The target is a bacterial phage head-tail adapter protein.

Target sequence: MSVNRAMHPVTLQKKEKTRTASGAEKKVWKTIETIDAAIWKTNELLVTESLKYGDSSHTGLTHCKTIKSGLYRILDGDTRYQVIDVNTESRLTNLLLKAVDTDV

Starting minibinder sequence: SPDATFKAFAKVLRKLIKDIEAFKKGKDDKISRKRLRSFLKKLLKAVDEIGDDDDEDVQMIKALLGIALMKLKKFSQ

The two are predicted to dock like this:
Amino acid sequence: MSVNRAMHPVTLQKKEKTRTASGAEKKVWKTIETIDAAIWKTNELLVTESLKYGDSSHTGLTHCKTIKSGLYRILDGDTRYQVIDVNTESRLTNLLLKAVDTDV
Amino acid sequence: SPDATFKAFAKVLRKLIKDIEAFKKGKDDKISRKRLRSFLKKLLKAVDEIGDDDDEDVQMIKALLGIALMKLKKFSQ
């Protein structure tokens, strides 16, 4: 049941506002950099079926210190993760992630 | 052995996280939560000082500590 995950390359994106030719605002995901991250399903990491944490499904760990909740997402192959919460009190940054199906 | 020690530590952390989740709002002990959060921050710092950040067992321990800290942040003021 326990899963060890090695850090692997993932794509970091930031949501930025731009303007269309007509002057309307739209939000786009801009690729910032490639970072190394380890990503677990949280209930597998905790060895539990009953633990829930709001909108979160996954836990991440990375060396990157610039990620902030709300404005960033992570692409890991075909899976998209919205960054829900961040803790930077260690040399490694803890991430609370939600897998999402759409560009939001 | 070091491997057995990390596994025992991970087991304790998993139990702690489940206990934090089981503490519902209602009977909130603010002092105990503040002390626990402070202790977990010190524990995370100690793991920084002695652990190898490239070691997968150390990474798992830091991930578990991070979950506990983020859950306590949500429940404390």
């Amino acid at each position: 049941m326990s899963v060890n995950r090695a850090m692997h390359p993932v794509t970091l994106q930031k949501k930025e506002k731009t303007r269309t030719a007509s002057g309307a605002e739209k939000k786009v995901w801009k690729t910032i950099e490639t970072i190394d991250a380890a990503i677990w399903k949280t209930n597998e990491l905790l060895v539990t079926e009953s633990l829930k944490y709001g909108d979160s499904s996954h836990t991440g760990l990375t060396h990157c210190k610039t990620i902030k909740s709300g404005l960033y997402r992570i692409l890991d192959g075909d899976t998209r993760y919205q960054v829900i919460d961040v803790n930077t009190e260690s040399r490694l940054t803890n991430l609370l992630l939600k897998a999402v199906d759409t560009d939001v | 052995s070091p491997d057995a020690t990390f596994k025992a530590f991970a087991k304790v952390l998993r139990k702690l996280i489940k206990d934090i989740e089981a503490f519902k709002k209602g009977k909130d002990d603010k002092i105990s939560r503040k002390r626990l959060r402070s202790f977990l921050k010190k524990l995370l710092k100690a793991v920084d000082e002695i652990g190898d950040d490239d070691d997968e067992d150390v990474q798992m321990i830091k991930a578990l500590l991070g979950i506990a800290l983020m859950k306590l942040k949500k429940f404390s003021q």

All structures and binding effects described here are computed rather than measured.

The first design applies Ile17Thr, Asp54Asn and Gln59Leu to the starting sequence, the initial reference, and can be thought of as a large downgrade to predicted binding. In helix 1, Ile17 rests against target Leu46, whereas the smaller, polar threonine only grazes target Thr48. The binder repositions, and its Arg14 loses hold of target Leu45, Leu46 and Val47. Loop residue 54 gives up a faint contact with target His63, while Leu59 in helix 3 adds one with target Trp40. The loosening of helix 1 plausibly outweighs that gain.

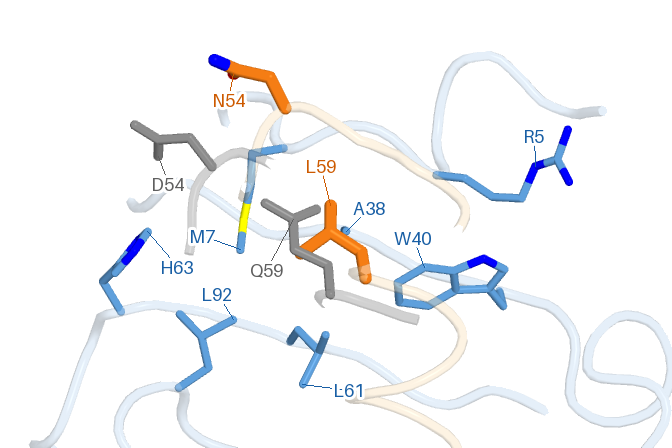
Gln59Leu and Asp54Asn, with old side chains in gray, new ones in orange and target residues, including Met7, Trp40, Leu61 and His63, in blue. Only one of the repeated predictions is pictured each time, with dashes for its possible hydrogen bonds; the text counts only contacts that most of the models share.

In essence, combining Asp48Ala, Asp53Ile, Glu56Leu and Met70Trp pushes predicted binding sharply downward. The variant cannot be placed reliably, so only the former contacts offer clues. Binder Asp48 in helix 2 hydrogen-bonds to target Ser90 and Arg91, and loop residue Asp53 forms a salt bridge with that arginine. In helix 3, Glu56 meets target Asn4, and Met70 lies across target Asp85, Asn87, Asn94 and Leu96. Removing the polar partners or introducing a bulky indole could each be responsible.

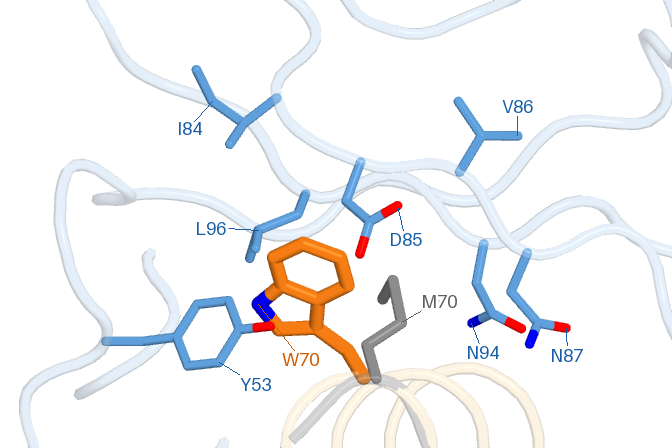
Met70Trp, laid onto the earlier design's pose, near target Asp85, Asn87, Asn94 and Leu96.

Carrying Leu44Met, Gln59Leu and Met70Phe, the binder is predicted to be stronger than the reference. Phe70 keeps the methionine's neighbours and adds target Val86 and Leu95, suggesting that a flat ring covers these strands more fully. Leu59 retains target Met7 and Leu61 and reaches Trp40, a nonpolar group well suited to leucine. Met44 in helix 2 touches target Ser90 as leucine did, although binder Asp48 loses its hydrogen bond to that serine. The credit cannot be divided, and all three edits pass into the new reference.

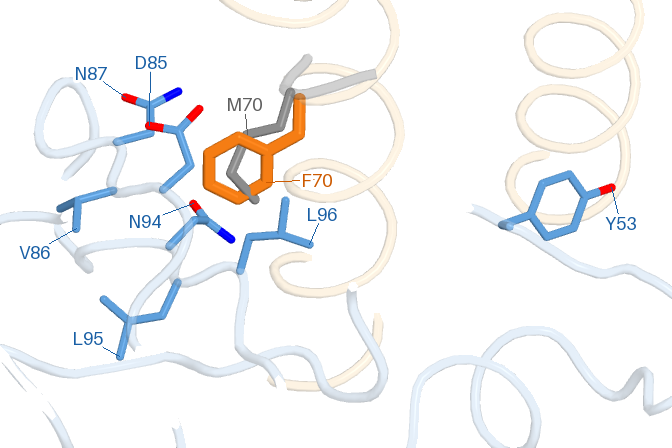
Met70Phe among target Asp85, Val86, Asn87, Asn94, Leu95 and Leu96.

The edits evaluated next are Asp54Asn, Met60Arg and Lys62Tyr, and the result is modelled as a looser binder than the reference. In helix 3, Arg60 keeps the methionine's contact with target Leu45 but loses Val3. Tyr62 removes a positive charge near target Arg91 and hydrogen-bonds to it instead. That looks favorable, yet binder Asp48 loses a backbone hydrogen bond to the same arginine, and binder Asp53 leaves target Leu92. Residue 54 has no lasting partner in either form. The neighbouring losses may offset the tyrosine's gains.

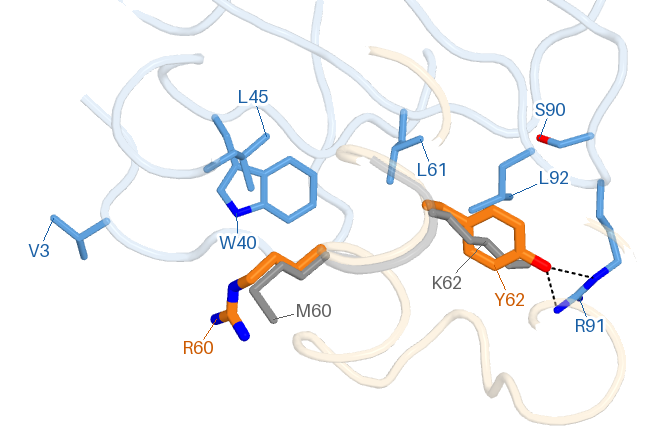
Lys62Tyr and Met60Arg with target Val3, Leu45, Leu61 and Arg91.

Arg14Lys, Asp48Glu and Lys62Glu together register as a probably worse binder in the predictions. Arg14 hydrogen-bonds to the backbone of target Leu45 and lies along Leu46 and Val47, whereas lysine, with the same charge but no broad guanidinium group, merely brushes them. Glu62 gains a salt bridge with target Arg91, but the binder's backbone at positions 48 and 51 stops hydrogen-bonding to that residue. Better charge pairing apparently does not compensate for the lost geometry.

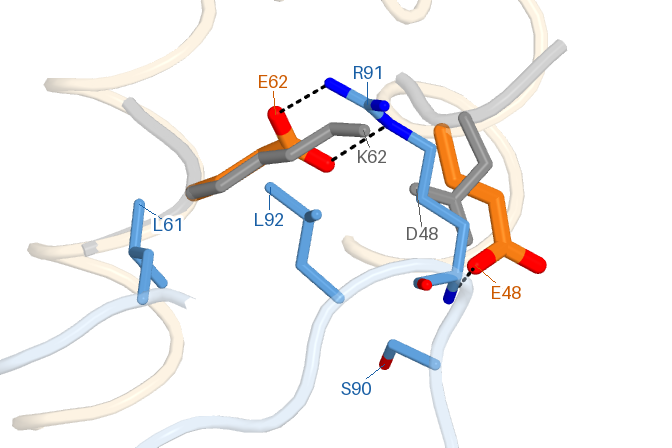
Lys62Glu and Asp48Glu beside target Leu61, Ser90, Arg91 and Leu92.

The set Arg14Phe, Met60Lys and Lys73Leu is best regarded as a severe downgrade to computed binding. Phenylalanine cannot donate the arginine's hydrogen bond, and position 14 disengages from the target. In helix 3, Leu73 forfeits the salt bridge with target Asp85, although binder Lys74 takes it up. Lys60 exchanges target Val3 for Trp40 and brings a charge beside Leu45. Given the replacement salt bridge, the edits at 14 and 60 are perhaps the likelier causes.

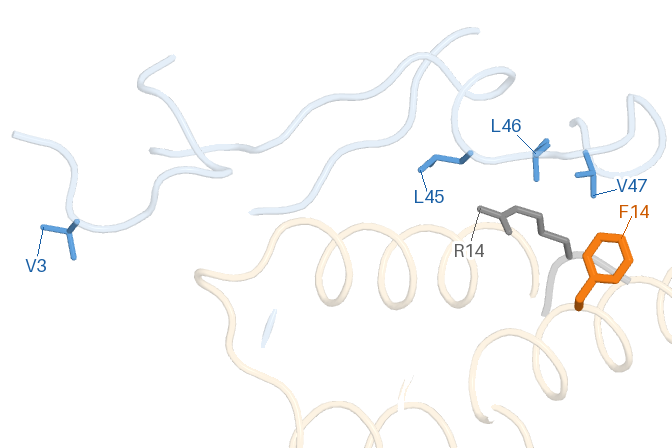
Arg14Phe with target Val3, Leu45, Leu46 and Val47.

Taken together, Asp48Thr, Glu49Leu and Leu64Lys drive expected binding far downward. No dependable arrangement of the complex emerges. In the reference, Asp48 shares hydrogen bonds with target Arg91, binder Glu49 scarcely reaches that residue, and Leu64 in helix 3 sits against target Leu45. A β-branched threonine may disturb helix 2, and lysine puts a charge at a hydrophobic contact, but both explanations are conjectural.

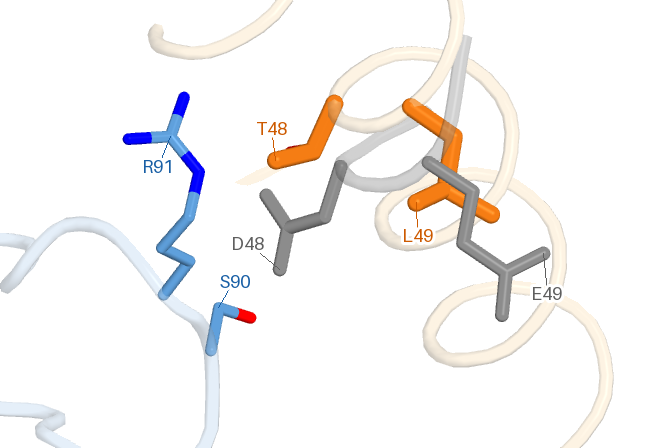
Asp48Thr and Glu49Leu near target Ser90 and Arg91.

With Lys41Gln, Asp48Glu, Met60Arg and Leu64Arg, the binder is expected to be weaker than the reference. Gln41 in helix 2 reduces a salt bridge with target Glu89 to a hydrogen bond, while Glu48 preserves the aspartate's contacts with target Arg91. The arginines replace two nonpolar neighbours of target Leu45. Binder Arg64 now hydrogen-bonds to that leucine's backbone and binder Arg14 no longer does, so the new bond may simply displace an existing one.

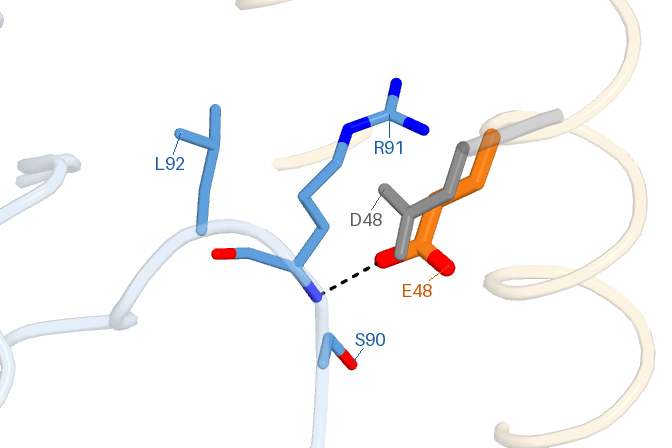
Asp48Glu beside target Ser90, Arg91 and Leu92.

Under evaluation next are Glu49Arg, Glu56Pro, Leu64Ile and Leu69Gly, which give a looser predicted binder than the reference. Glu56 spans target Asn4, Arg5 and Ala6, whereas proline reaches only Asn4. Ile64 maintains the contact with target Leu45, and positions 49 and 69 lose only marginal contacts, but the salt bridge from binder Lys41 to target Glu89 disappears. Proline and glycine both tend to destabilize helices, so part of the cost may lie within helix 3 itself.

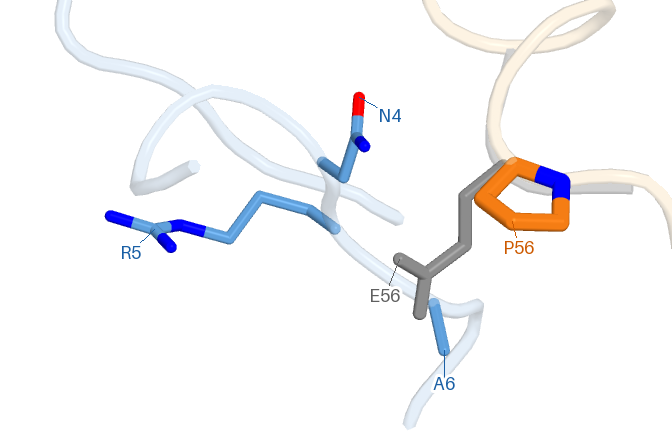
Glu56Pro with target Asn4, Arg5 and Ala6.

For Lys41Tyr, Glu56Ile, Ile67Gln and Phe70Tyr, the prediction is a much worse binder. Tyr70 differs from phenylalanine by only a hydroxyl, yet of the ring's broad footprint only target Asp85 remains. Tyr41 abandons target Glu89. The binder settles differently, with Ile56 moving toward target Met1 and Val3, and residue 67 in helix 3 leaving target Thr59 for hydrogen bonds to Tyr53 and Leu95. This rearrangement makes it unsafe to blame the hydroxyl alone.

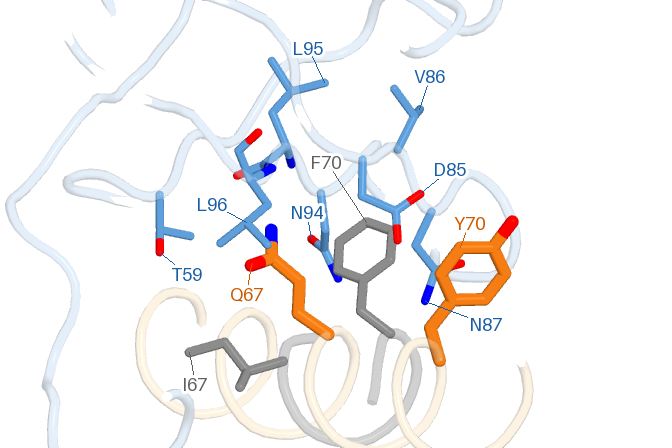
Phe70Tyr and Ile67Gln among target Thr59, Asp85, Asn94, Leu95 and Leu96.

Arg14Ala, Asp53Glu, Met60Ala and Lys73Glu amount to a large downgrade in modelled binding. Ala14 still touches target Leu46 but cannot hydrogen-bond to Leu45, and Ala60 hardly reaches the surface that methionine covered. Glu73 replaces the partner of target Asp85 with a like charge, ending the salt bridge. Glu53 preserves the aspartate's contacts with target Arg91 and Leu92, which points toward the truncations and the charge reversal as the main costs.

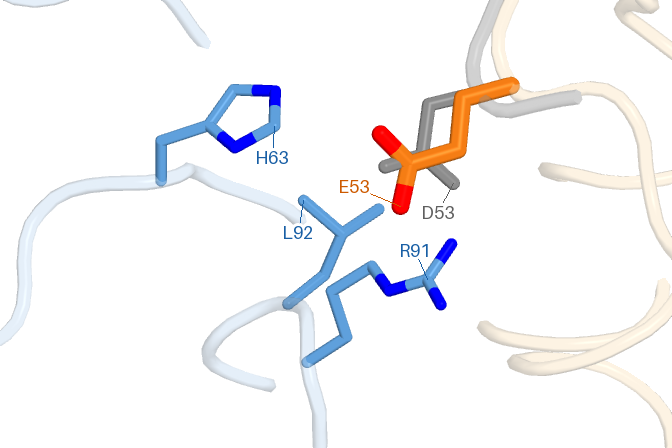
Asp53Glu near target His63, Arg91 and Leu92.

On balance, Glu21Trp, Phe70His and Lys71Ile move predicted binding downward. Trp21 gives a previously unengaged position in helix 1 contacts with target Leu51, Lys52 and Tyr53, and Ile71 in helix 3 sits more firmly against that tyrosine. His70, however, loses target Val86 and Leu95. It hydrogen-bonds to target Asn94, while binder Lys62 loses its backbone bond to that residue. The added contacts seem not to repay what is lost around the smaller, more polar ring.

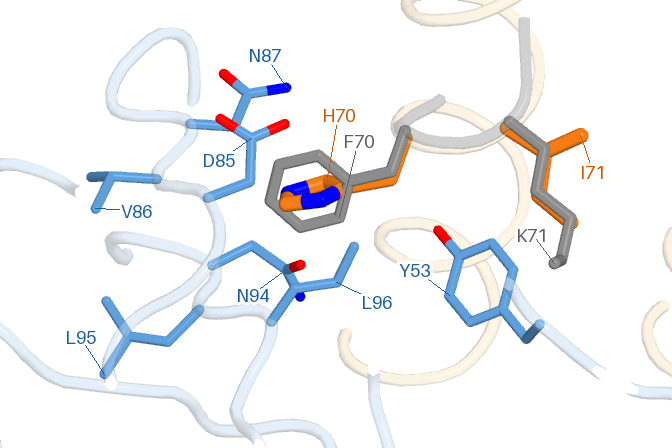
Phe70His and Lys71Ile with target Tyr53, Val86, Asn94 and Leu95.

Bearing Glu49Asp, Asp57Ser, Lys62Asp and Ile67Ser, the binder is computed to be weaker than the reference. In helix 3, Ser57 drops a hydrogen bond to target Asn4, and the small Ser67 no longer reaches target Thr59. Asp62 forms a salt bridge with target Arg91 but loses the backbone bond to Asn94. As the binder changes position, its Asp48 loses its hydrogen bonds with target Arg91, and residue 49 its slight contact. An acid at 62 again accompanies disruption around that arginine.

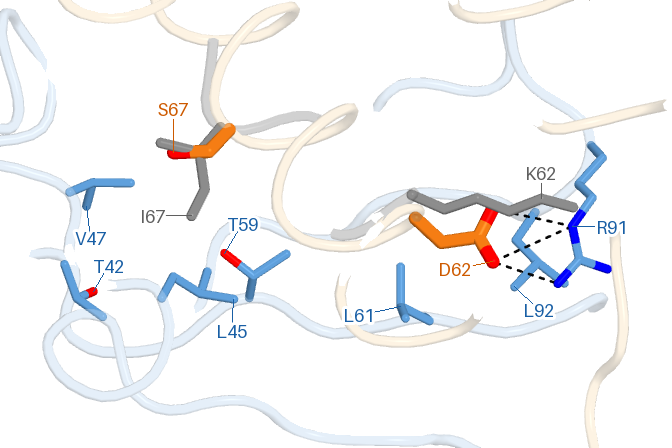
Lys62Asp and Ile67Ser near target Thr59, Leu61, Arg91 and Leu92.

The next design tests Lys18Tyr, Leu59Gln, Leu64Ile and Phe70Leu, and it is predicted to hold the target more loosely than the reference. Restoring Gln59 removes the contact with target Trp40, and Leu70 misses target Val86, Leu95 and Leu96. Tyr18 in helix 1 loses the lysine's contact with target Leu51, while Ile64 stays against target Leu45. Although no edit is isolated, the losses support a preference for leucine at 59 and phenylalanine at 70.

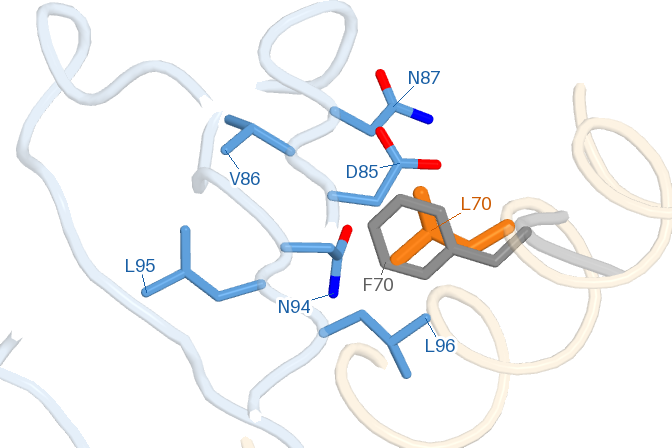
Phe70Leu among target Asp85, Val86, Asn87, Asn94, Leu95 and Leu96.

Asp53Glu, Met60Arg and Lys62Tyr register as a probably neutral change in predicted binding, leaving the reference in place. The longer Glu53 keeps its salt bridge with target Arg91 and its contact with Leu92, and adds a hydrogen bond to His63. Tyr62 again hydrogen-bonds to target Arg91, and Arg60 lies against target Trp40 and Leu45. These two edits fared worse alongside Asp54Asn, so glutamate at 53 may accommodate them by keeping the loop engaged.

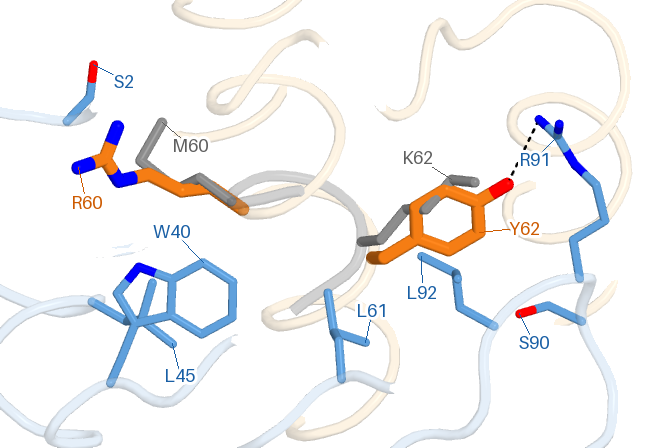
Lys62Tyr and Met60Arg with target Trp40, Leu45, Leu61 and Arg91.

Glu21Ala, Arg33Tyr, Lys41Arg and Asp54Asn can be thought of as an upgrade to predicted binding. Only residue 41 engages the target consistently, with arginine maintaining the lysine's salt bridge to target Glu89. Position 21 in helix 1, position 33 in helix 2 and loop position 54 lack persistent partners before and after. The contacts therefore do not explain the gain, though guanidinium geometry or altered surface charge might contribute. All four edits are carried into the new reference.

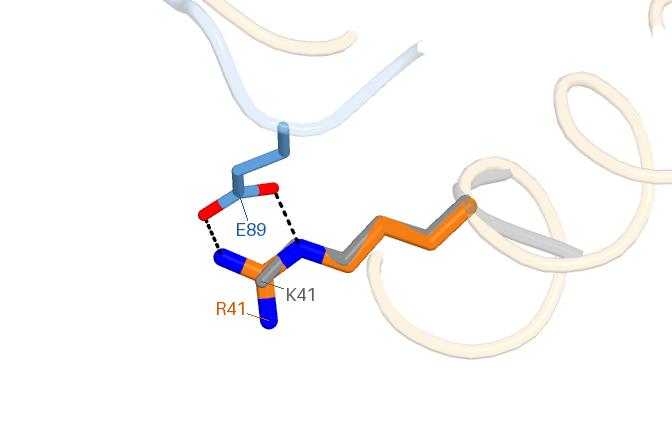
Lys41Arg opposite target Glu89.

In effect, Lys62Tyr, Leu65Ala and Lys71Ile push computed binding downward. Tyr62 replaces the charge conflict with target Arg91 by a hydrogen bond, and Ile71 adds target Leu51 to its contact with Tyr53. Earlier in helix 3, however, Glu56 loses target Arg5 and Ala6, and binder Asp57 loses its bond to target Asn4. Residue 65 does not engage the target in either form, so any cost of shortening it may arise within the binder's fold.

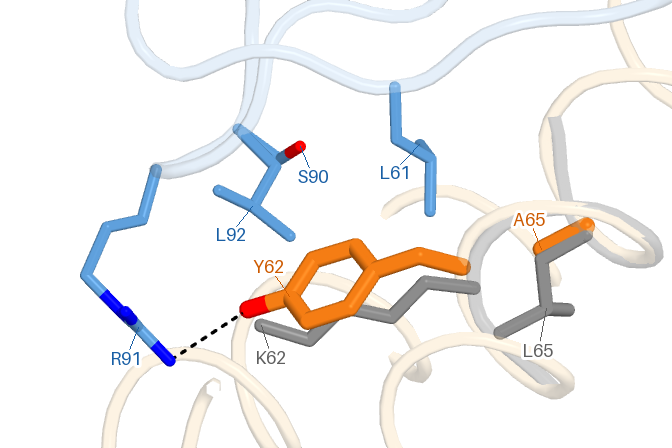
Lys62Tyr and Leu65Ala near target Leu61, Ser90, Arg91 and Leu92.

The best design overall carries Glu21Ala, Arg33Tyr, Lys41Arg, Leu44Met, Asp54Asn, Gln59Leu and Met70Phe, and is predicted to bind far better than the starting design.

Final sequence: SPDATFKAFAKVLRKLIKDIAAFKKGKDDKISYKRLRSFLRKLMKAVDEIGDDNDEDVLMIKALLGIALFKLKKFSQ

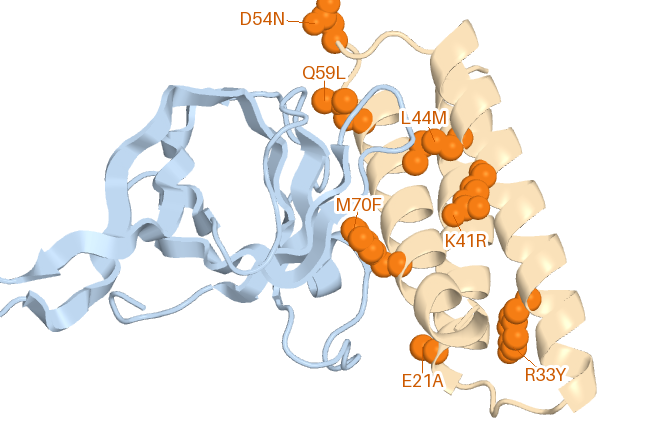
The whole final complex, with the target in pale blue, the binder in pale orange and side chains that differ from the start as orange spheres.

The predictions favor a binder whose helix 3 presents a largely nonpolar face: leucine at 59 against target Met7, Trp40 and Leu61, methionine at 60 and leucine at 64 against target Leu45, isoleucine at 67 against target Thr59, and phenylalanine at 70 across the target strands bearing Val86 and Leu95. Around this face they favor polar anchors, namely Arg14 for the backbone of target Leu45, basic residues at 41 and 73 for target Glu89 and Asp85, and Asp48 with an acid at 53 for target Arg91.

Because the edits come in groups, each preference remains an inference. The predictions discourage replacing Arg14 or Phe70, making 17 or 67 polar, placing a positive charge at 64, and introducing proline or glycine into helix 3. They also favor no tested design that replaces Lys62, despite the like charge on target Arg91. An attractive new contact generally appears to be a poor exchange when established ones are lost with it.